Q: The target is a putative pterin-4-alpha-carbinolamine dehydratase from Actinomycetota, whose sequence may be one domain of the protein: MSTLDDDAVASALAGLAWEREGNELVKTVKLKDFAQAMRFVNAVAEAAEAANHHPDISISWNTVRLQLSTHSAGGITQKDLDLARRIDGLG
The starting binder is an antibody Fv, with a heavy chain (HC) and a light chain (LC), each numbered straight along its own sequence: VH: QVQLLESGGKLVKPGGSLRLSCAASGFSFEFHRMIWIRQAPGKGLEWISYISTKGASTIYADSLMGRFTISRDNAKNSLYLQMNSLRTEDTAVYYCARRDVGGNEQGSSTPAFDHWGQGTLVTVSS VL: DIVMTQSPLSLPVTPGEPASISCRSSQSLLNSNGNNYLEWYLQKPGQSPQLLIYLASNRASGVPDRFSGSGSGTDFTLKISRVEAEDAGVYYCMQYLQGPLTFGGGTKVEIK

Modelled complex:
Amino acid sequence: MSTLDDDAVASALAGLAWEREGNELVKTVKLKDFAQAMRFVNAVAEAAEAANHHPDISISWNTVRLQLSTHSAGGITQKDLDLARRIDGLG
Amino acid sequence: QVQLLESGGKLVKPGGSLRLSCAASGFSFEFHRMIWIRQAPGKGLEWISYISTKGASTIYADSLMGRFTISRDNAKNSLYLQMNSLRTEDTAVYYCARRDVGGNEQGSSTPAFDHWGQGTLVTVSS
Amino acid sequence: DIVMTQSPLSLPVTPGEPASISCRSSQSLLNSNGNNYLEWYLQKPGQSPQLLIYLASNRASGVPDRFSGSGSGTDFTLKISRVEAEDAGVYYCMQYLQGPLTFGGGTKVEIK
């Protein structure tokens, strides 16, 4: 298992709603209200379980922050990008 | 009201340098990714550069050959393009555009460049 | 780089008639999430470009429903069901699946 080149990550991120912060991919979403934030989080949870790869999830009222990294690799792998793309397709 | 206003375009000799600015207002600039796009007279659109919301990631078109630098100052709601070693083929109108971050009543939206500035003309002529 | 090819280069249209613009990419814009990462823009004479369609088929806010986008993979179409005078200008497609972001060469729509 290997981390991706910085250039490969940058190229993939051009079309994604995620940004790189250090060794993580980060997405922040503001929903209409708490109920909509929780529906989004549950959809993310379903995608994460299916991928067997899980983001850190933080919820503050209507705002959800997602962080993806492959800790065992010490950085960003294709698993992170694949899940990030799947999460961008929700909604 | 969302506004993007480019400035700094002028006549410059080949080999010269120029810094363009894009002033943003009417939205939370720090949550938007930004791009520069140019259009040579009578020609199509050419993407130049992209910068992430915090400025940590930048991407450049290969055609620039490392001559341009994109930057931003979120405290001043401003986007910049430093252009060095200018060539006649760099003559164009330069636009800044913002990228929607998503996250409204419709849920997370896919990034789109939904607002563009009016452009600033850079002429490189000997 | 993903090359974007538009046709036709110029499209004269009588007001009230339909128009169709083609955009083809050198590789698939379809992501495993089911989305096609293609946008359409209109640049009216003397103006900056404005977003019409995102993700190949979704109309941007405020865009009239006479505009529709379709297609998947490498072949995409923008249709205008009934062209109006204010639709004159140059239409561009753009891929944003991956960097560098690339535009088609443009299609000039002229009202006869």
């Amino acid at each position: 298992m290997s981390t991706l080149d910085d250039d490969a990550v940058a190229s993939a991120l051009a079309g994604l709603a995620w940004e790189r912060e250090g060794n993580e991919l980060v997405k922040t979403v503001k929903l209409k209200d708490f109920a909509q934030a929780m529906r989004f989080v549950n959809a993310v949870a379903e995608a994460a379980e299916a991928a067997n790869h899980h983001p850190d999830i933080s919820i503050s009222w209507n705002t959800v922050r997602l962080q993806l990294s492959t800790h065992s690799a010490g950085g960003i792998t294709q698993k992170d990008l694949d899940l990030a793309r799947r999460i961008d397709g929700l909604g | 009201q969302v506004q993007l206003l480019e400035s700094g375009g002028k006549l410059v000799k080949p080999g010269g340098s120029l810094r363009l600015s894009c002033a943003a207002s009417g939205f939370s600039f720090e949550f938007h990714r930004m791009i520069w796009i140019r259009q040579a007279p009578g020609k199509g659109l050419e993407w130049i550069s992209y910068i992430s919301t915090k400025g940590a990631s930048t991407i450049y078109a290969d055609s620039l050959m490392g001559r341009f630098t994109i930057s931003r100052d979120n405290a001043k709601n401003s986007l910049y393009l430093q252009m060095n070693s200018l060539r006649t083929e760099d003559t164009a109108v330069y636009y800044c555009a913002r990228r929607d971050v998503g996250g409204n009543e419709q849920g997370s939206s896919t990034p789109a460049f939904d607002h563009w500035g009016q452009g600033t003309l850079v002429t490189v002529s000997s | 780089d993903i090359v974007m090819t538009q046709s036709p280069l110029s499209l004269p249209v009588t007001p009230g008639e339909p128009a169709s613009i083609s955009c083809r990419s050198s590789q698939s814009l379809l992501n495993s999430n089911g989305n096609n990462y293609l946008e359409w823009y209109l640049q009216k004479p003397g103006q900056s470009p404005q977003l019409l369609i995102y993700l190949a088929s979704n109309r941007a806010s405020g865009v009239p429903d006479r505009f529709s986008g379709s297609g998947s993979g490498t072949d995409f179409t923008l249709k205008i069901s009934r062209v109006e005078a204010e639709d004159a200008g140059v239409y561009y497609c753009m891929q944003y699946l991956q960097g560098p972001l690339t535009f088609g060469g443009g299609t000039k729509v002229e009202i006869k």
Every structure and outcome here is computed, and none comes from a binding assay. Round one puts leucine in place of HC Gly107, in CDR-H3. What happens?

A: Predicted binding hardly changes, so the template stays as it is. Gly107 has no steady contact with the target. Leu107 rests against the target's Leu31 and Phe40, a plausible greasy match, but HC Pro111 loses its packing on the target's Ala17. The gain and the loss may roughly cancel.

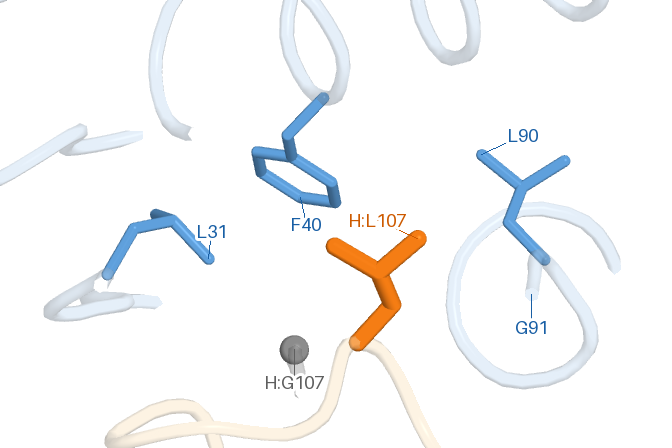
Leucine in place of HC Gly107 near the target's Leu31, Phe40, Leu90 and Gly91, with the old side chain gray, the new one orange and target residues blue. The close-ups each come from a single predicted structure, whose polar contacts are dashed; the text goes by what most predictions agree on, which may be fewer bonds.

Q: Round two makes two swaps: leucine in place of HC Lys54, in CDR-H2, and tyrosine in place of LC Gln98, in CDR-L3. How does the pair fare?

A: The pair is predicted to diminish binding strongly, and the template is kept. Lys54 forms a salt bridge with the target's Glu21, while Gln98 only grazes Ser11 and Ala14. The model places neither new side chain with confidence. Uncharged leucine cannot pair with an acid, which probably hurts, but the two swaps are not separated, so the blame can't be divided.

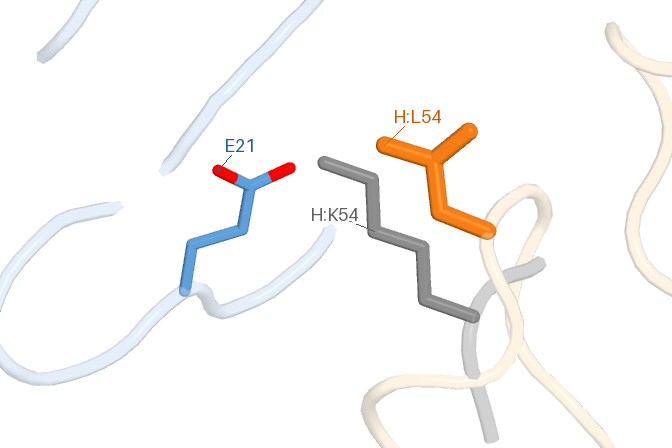
Leucine in place of HC Lys54, with the target's Glu21.

Q: Round three puts methionine in place of LC Asn33, in CDR-L1. Better or worse than the template?

A: The predicted effect is negative, and the swap is dropped. The Asn33 side chain hydrogen-bonds to the backbone of the target's Arg85 and also lies against Arg85 and Gly89. Met33 has no reliably modelled position. A likely reason is that methionine's nonpolar side chain cannot replace asparagine's hydrogen bond.

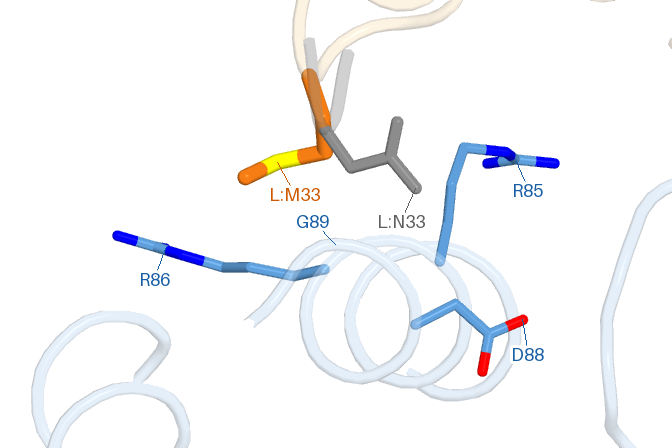
Methionine in place of LC Asn33, with the target's Arg85, Arg86, Asp88 and Gly89.

Q: Round four puts aspartate in place of HC Asn104, in CDR-H3. What does that do?

A: It is predicted to boost binding, so Asp104 joins the template. Both the old and the new residue come only marginally close to the target's Lys30. An acid near a lysine is a favorable pairing of charges, which may help, though no salt bridge is seen. Nearby, HC Arg33 gains a hydrogen bond to the backbone of Ala14, while HC Arg99 loses its own bond there and HC Pro111 moves off Ala17.

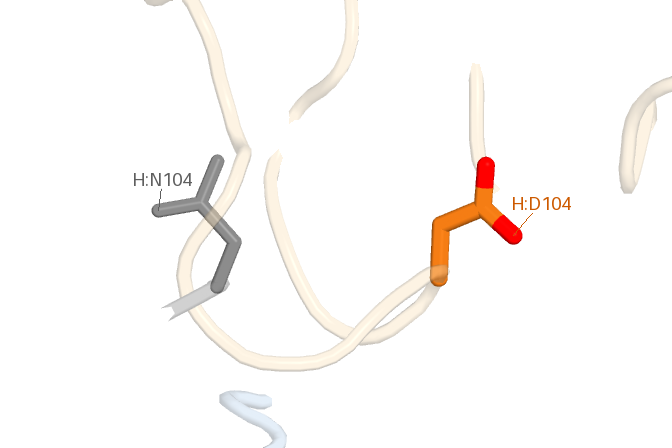
Aspartate in place of HC Asn104, the old binder laid onto the new pose, with no target residue close enough to be drawn.

Q: Round five combines lysine in place of HC Thr53, in CDR-H2, with arginine in place of HC Asp104. What is the result?

A: Predicted binding drops sharply, and the template is unchanged. Thr53 bonds to the target's Glu19 through both its backbone and its side chain. Lys53 keeps the backbone bond and the packing but not the side-chain bond. Arg104 has no steady contact, and its positive charge would be unwelcome near Lys30. The pose also shifts, and LC Tyr37 and LC Tyr96 both lose contacts with Gly15. Which swap does more harm is unknown.

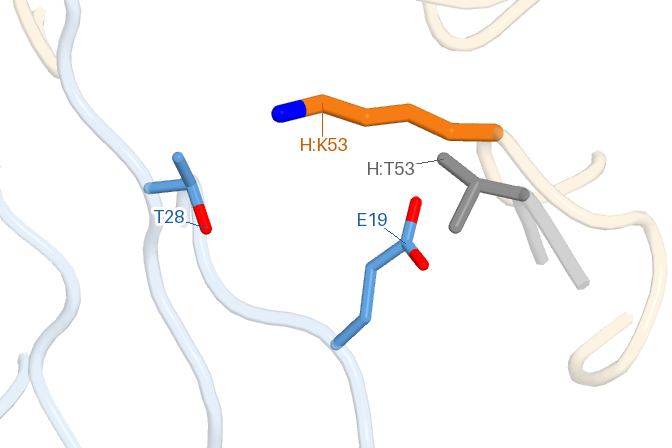
Lysine in place of HC Thr53, with the target's Glu19 and Thr28.

Q: Round six puts asparagine in place of HC Ser57, also in CDR-H2. How does it compare?

A: The swap is predicted to diminish binding, and Ser57 stays. Serine has no steady contact here, and asparagine just reaches the target's Arg20. The losses lie elsewhere: LC Tyr37 no longer packs on Gly15, and LC Tyr96 loses its backbone pairing with the same residue. HC Arg99 does gain a bond to the backbone of Ala14. The contacts don't show how a change at position 57 would cause those losses.

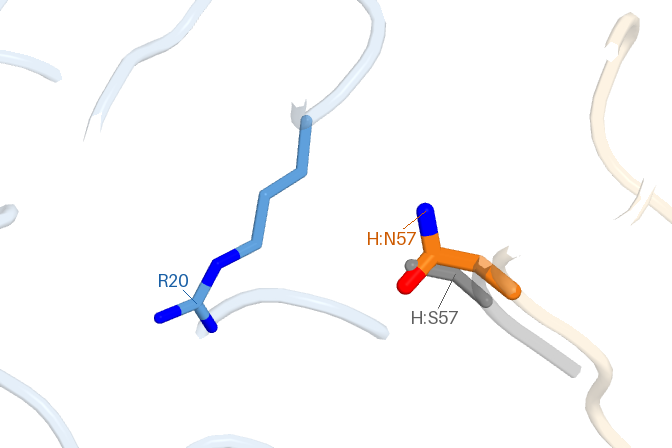
Asparagine in place of HC Ser57, with the target's Arg20.

Q: Round seven turns to CDR-L3, with isoleucine in place of LC Tyr96. Does it help or hurt?

A: The predicted effect is positive, and Ile96 enters the template. The hydrogen bond between this residue's backbone and that of the target's Gly15 survives, as it doesn't depend on the side chain. HC Arg99 also gains a bond to the backbone of Ala14. Isoleucine makes no new contact of its own, so the contacts only partly account for the improvement.

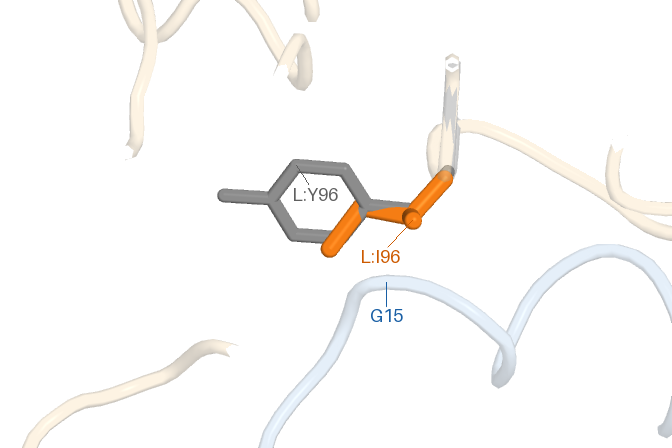
Isoleucine in place of LC Tyr96, with the target's Gly15.

Q: Round eight puts glutamate in place of HC Gln106, in CDR-H3. What follows?

A: Almost nothing, by prediction, and Gln106 remains. Glutamine packs on the target's Lys32, whereas Glu106 settles into no steady contact, even though an acid could in principle pair with that lysine. The lost contact seems to matter little.

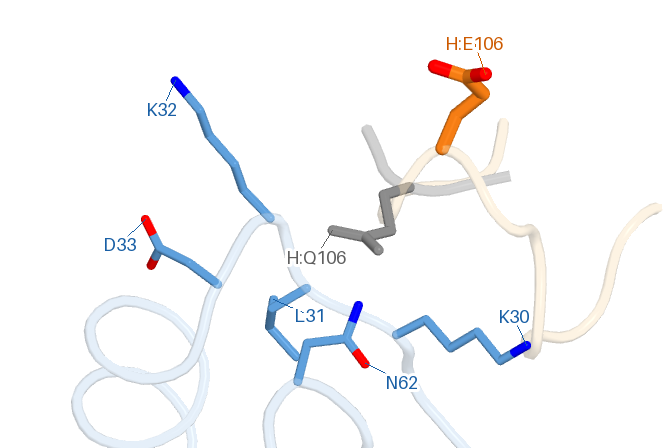
Glutamate in place of HC Gln106, with the target's Lys30, Leu31, Lys32, Asp33 and Asn62.

Q: Round nine puts tryptophan in place of HC Gly103, in the same loop. What is the outcome?

A: This swap is predicted to diminish binding severely, and the template holds. Gly103 only skims Thr28 and Lys30. Trp103 packs broadly on the target's Val29, Leu31, Phe40 and Leu90, and HC Glu105 now packs on Lys32. Yet HC Arg33 loses its bonds to the backbones of Ala14 and Trp18 and its salt bridge with Glu19. The bulky ring perhaps buys its greasy contacts by disturbing the rest of the interface.

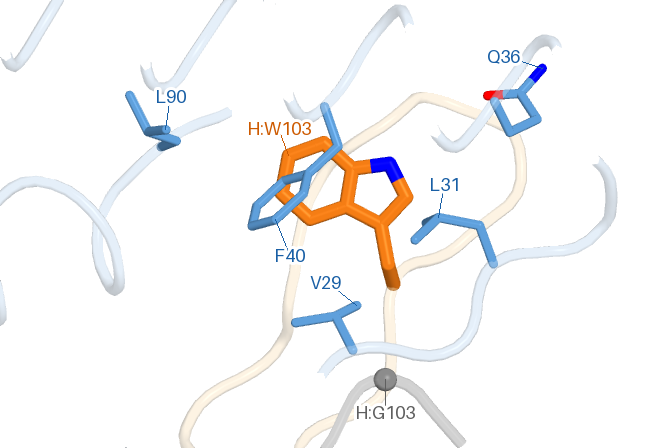
Tryptophan in place of HC Gly103, the old binder laid onto the new pose, with the target's Val29, Leu31, Gln36, Phe40 and Leu90.

Q: Round ten returns to HC Gln106, this time with methionine in its place. Any difference?

A: None worth acting on: predicted binding is about level, and the template stands. Met106 brushes Lys30, Leu31 and Lys32 where glutamine packs on Lys32, and HC Tyr50 gains packing on Ala14. With an acid and a nonpolar side chain both giving level results, this position looks tolerant.

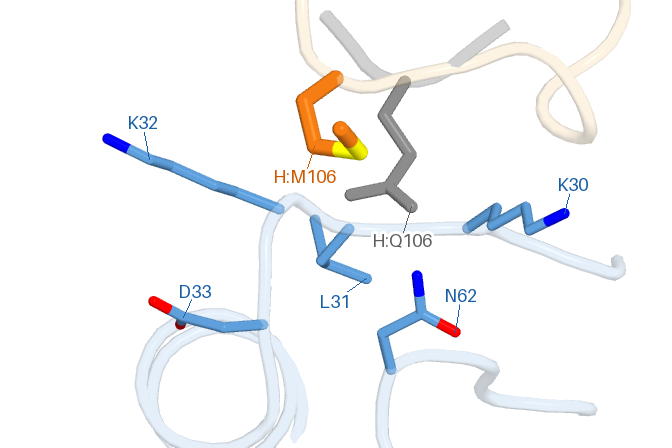
Methionine in place of HC Gln106, with the target's Lys30, Leu31, Lys32, Asp33 and Asn62.

Q: Round eleven puts isoleucine in place of HC Phe31, in CDR-H1. How does that score against the template?

A: Binding is predicted to weaken, so Phe31 is retained. Neither side chain holds a steady contact with the target. The one recorded loss is HC Val101's packing on Ala17. Isoleucine is smaller than phenylalanine and not aromatic, but the contacts don't reveal why that matters here.

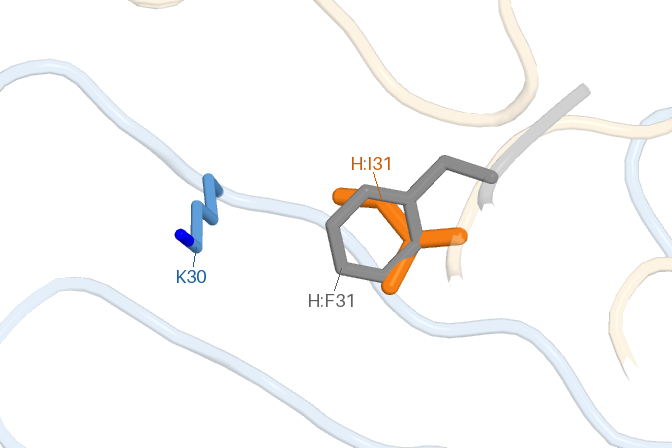
Isoleucine in place of HC Phe31, with the target's Lys30.

Q: Round twelve makes two swaps at once: asparagine in place of HC Arg33, in CDR-H1, and glycine in place of HC Thr53, in CDR-H2. What does the pair do?

A: The pair is predicted to boost binding by a large margin, and both swaps are carried forward. On paper, contacts are lost. Arg33 bonds to the backbones of Leu13, Ala14, Leu16 and Trp18 and has a salt bridge with Glu19; Asn33 keeps only the bonds to Leu16 and Trp18. Gly53 retains its backbone bond to Glu19 but has no side chain to add more. The pose shifts, however: HC Phe31 now packs on Thr28, HC Tyr50 on Ala14, and the backbone of HC Lys54 bonds to Glu19. LC Asn33 loses its contacts with Arg85. Smaller side chains may allow a closer fit, but this round cannot say which swap matters more.

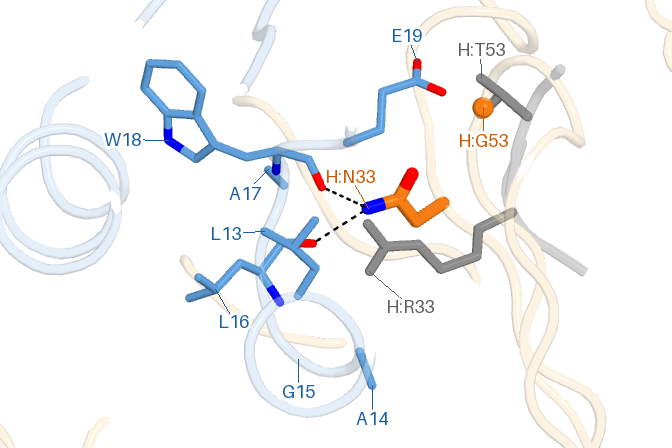
Asparagine in place of HC Arg33 and glycine in place of HC Thr53, with the target's Leu13, Ala14, Gly15, Leu16, Ala17, Trp18 and Glu19.

Q: Round thirteen puts arginine in place of HC Asn33, leaving Gly53 alone. What changes?

A: Predicted binding falls steeply, and Asn33 stays. Arg33 bonds to the backbones of Leu13, Leu16 and Trp18, one more than asparagine manages. But the pose shifts, and HC Phe31 leaves Thr28, HC Lys54 stops packing on Glu19, and HC Arg99 comes off Gly15. Arginine's greater bulk may be what unsettles these neighbors. With Gly53 present, then, asparagine is clearly favored over arginine.

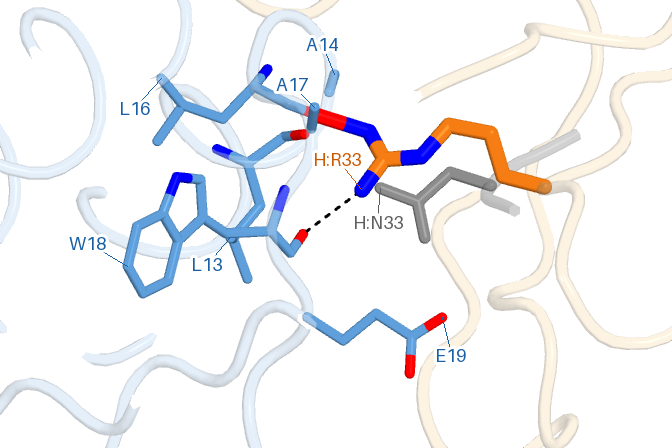
Arginine in place of HC Asn33, with the target's Leu13, Ala14, Leu16, Ala17, Trp18 and Glu19.

Q: Round fourteen pairs arginine in place of HC Asn33 with asparagine in place of HC Ser57. How does it do?

A: The predicted effect is strongly negative, and neither swap is kept. Arg33 holds the bonds to Leu16 and Trp18 and packs on Ala17, while Asn57 packs on Leu13 and bonds to the backbone of Arg20. Against that, HC Arg99 loses its packing on Gly15, Leu16 and Ala17. The new contacts evidently don't compensate, and Arg33 alone already gives a large drop.

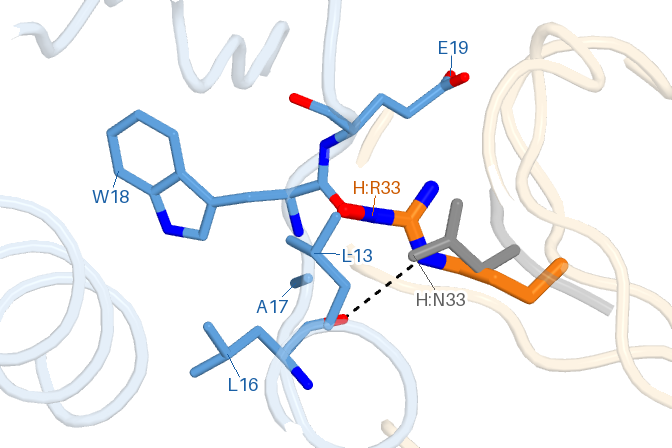
Arginine in place of HC Asn33, from the round that also changes HC Ser57, with the target's Leu13, Leu16, Ala17, Trp18 and Glu19.

Q: Round fifteen pairs arginine in place of HC Asn33 with leucine in place of HC Pro111, in CDR-H3. And this one?

A: Again binding is predicted to diminish greatly, and the template is untouched. Arg33 reaches the backbones of Leu13, Ala14, Leu16 and Trp18, and Leu111 packs on Asp88, which Pro111 only grazes. HC Arg99, though, loses its salt bridge with Asp88 and its packing on Ala17. A second arginine close by may compete with Arg99 for space or repel its charge. What Leu111 does alone is untested.

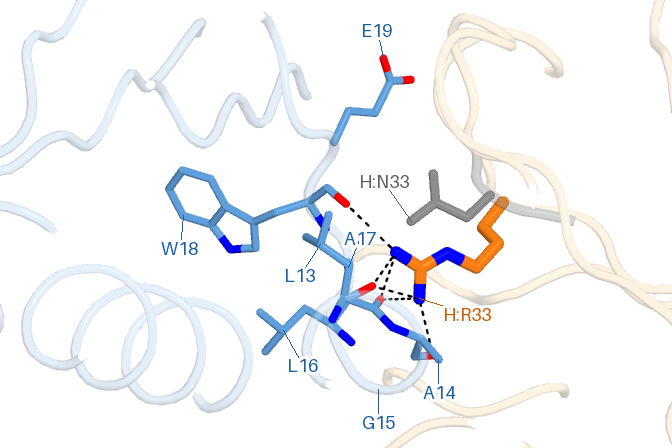
Arginine in place of HC Asn33, from the round that also changes HC Pro111, with the target's Leu13, Ala14, Gly15, Leu16, Ala17, Trp18 and Glu19.

Q: Which design is best overall, and what does it carry?

A: It is the template from round twelve, predicted to bind far better than the start. It carries Asn33, Gly53 and Asp104 in HC and Ile96 in LC: VH: QVQLLESGGKLVKPGGSLRLSCAASGFSFEFHNMIWIRQAPGKGLEWISYISGKGASTIYADSLMGRFTISRDNAKNSLYLQMNSLRTEDTAVYYCARRDVGGDEQGSSTPAFDHWGQGTLVTVSS VL: DIVMTQSPLSLPVTPGEPASISCRSSQSLLNSNGNNYLEWYLQKPGQSPQLLIYLASNRASGVPDRFSGSGSGTDFTLKISRVEAEDAGVYYCMQILQGPLTFGGGTKVEIK

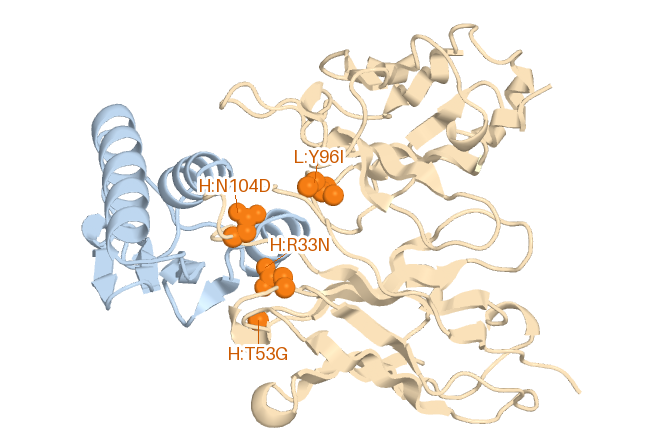
The whole final complex, target pale blue and binder pale orange, with the side chains that differ from the start as orange spheres.

Q: So what does this target want from a binder?

A: The predictions favor a heavy chain that fits closely around the stretch from Ala14 to Glu21. At HC 33 they favor a small polar side chain that bonds to the backbones of Leu16 and Trp18; arginine makes as many bonds or more, yet does much worse beside Gly53. At HC 53, glycine works alongside Asn33, though its own share is unproven. HC Lys54 meets Glu19 and Glu21, so a positive charge makes sense there. HC Arg99 pairs with Asp88 and packs on Gly15, Leu16 and Ala17, and is worth protecting.

Around these, HC Phe31 is better left aromatic, and HC Tyr50, Ile59 and Val101 supply packing on the target's alanines and Leu13. HC 104 favors an acid near Lys30. In LC, Gly99 bonds to Ser11 and Leu97 to Arg85 through their backbones, and isoleucine suits position 96. LC Asn33 is preferred to methionine, although its bond to Arg85 is absent from the best design, so that bond is not essential.

What to avoid is bulk that displaces good neighbors, as tryptophan at HC 103 seems to, and asparagine at HC 57. HC 106 tolerates change. Above all, a swap that adds contacts can still be predicted to weaken binding, so the whole interface has to be judged, not just the new side chain.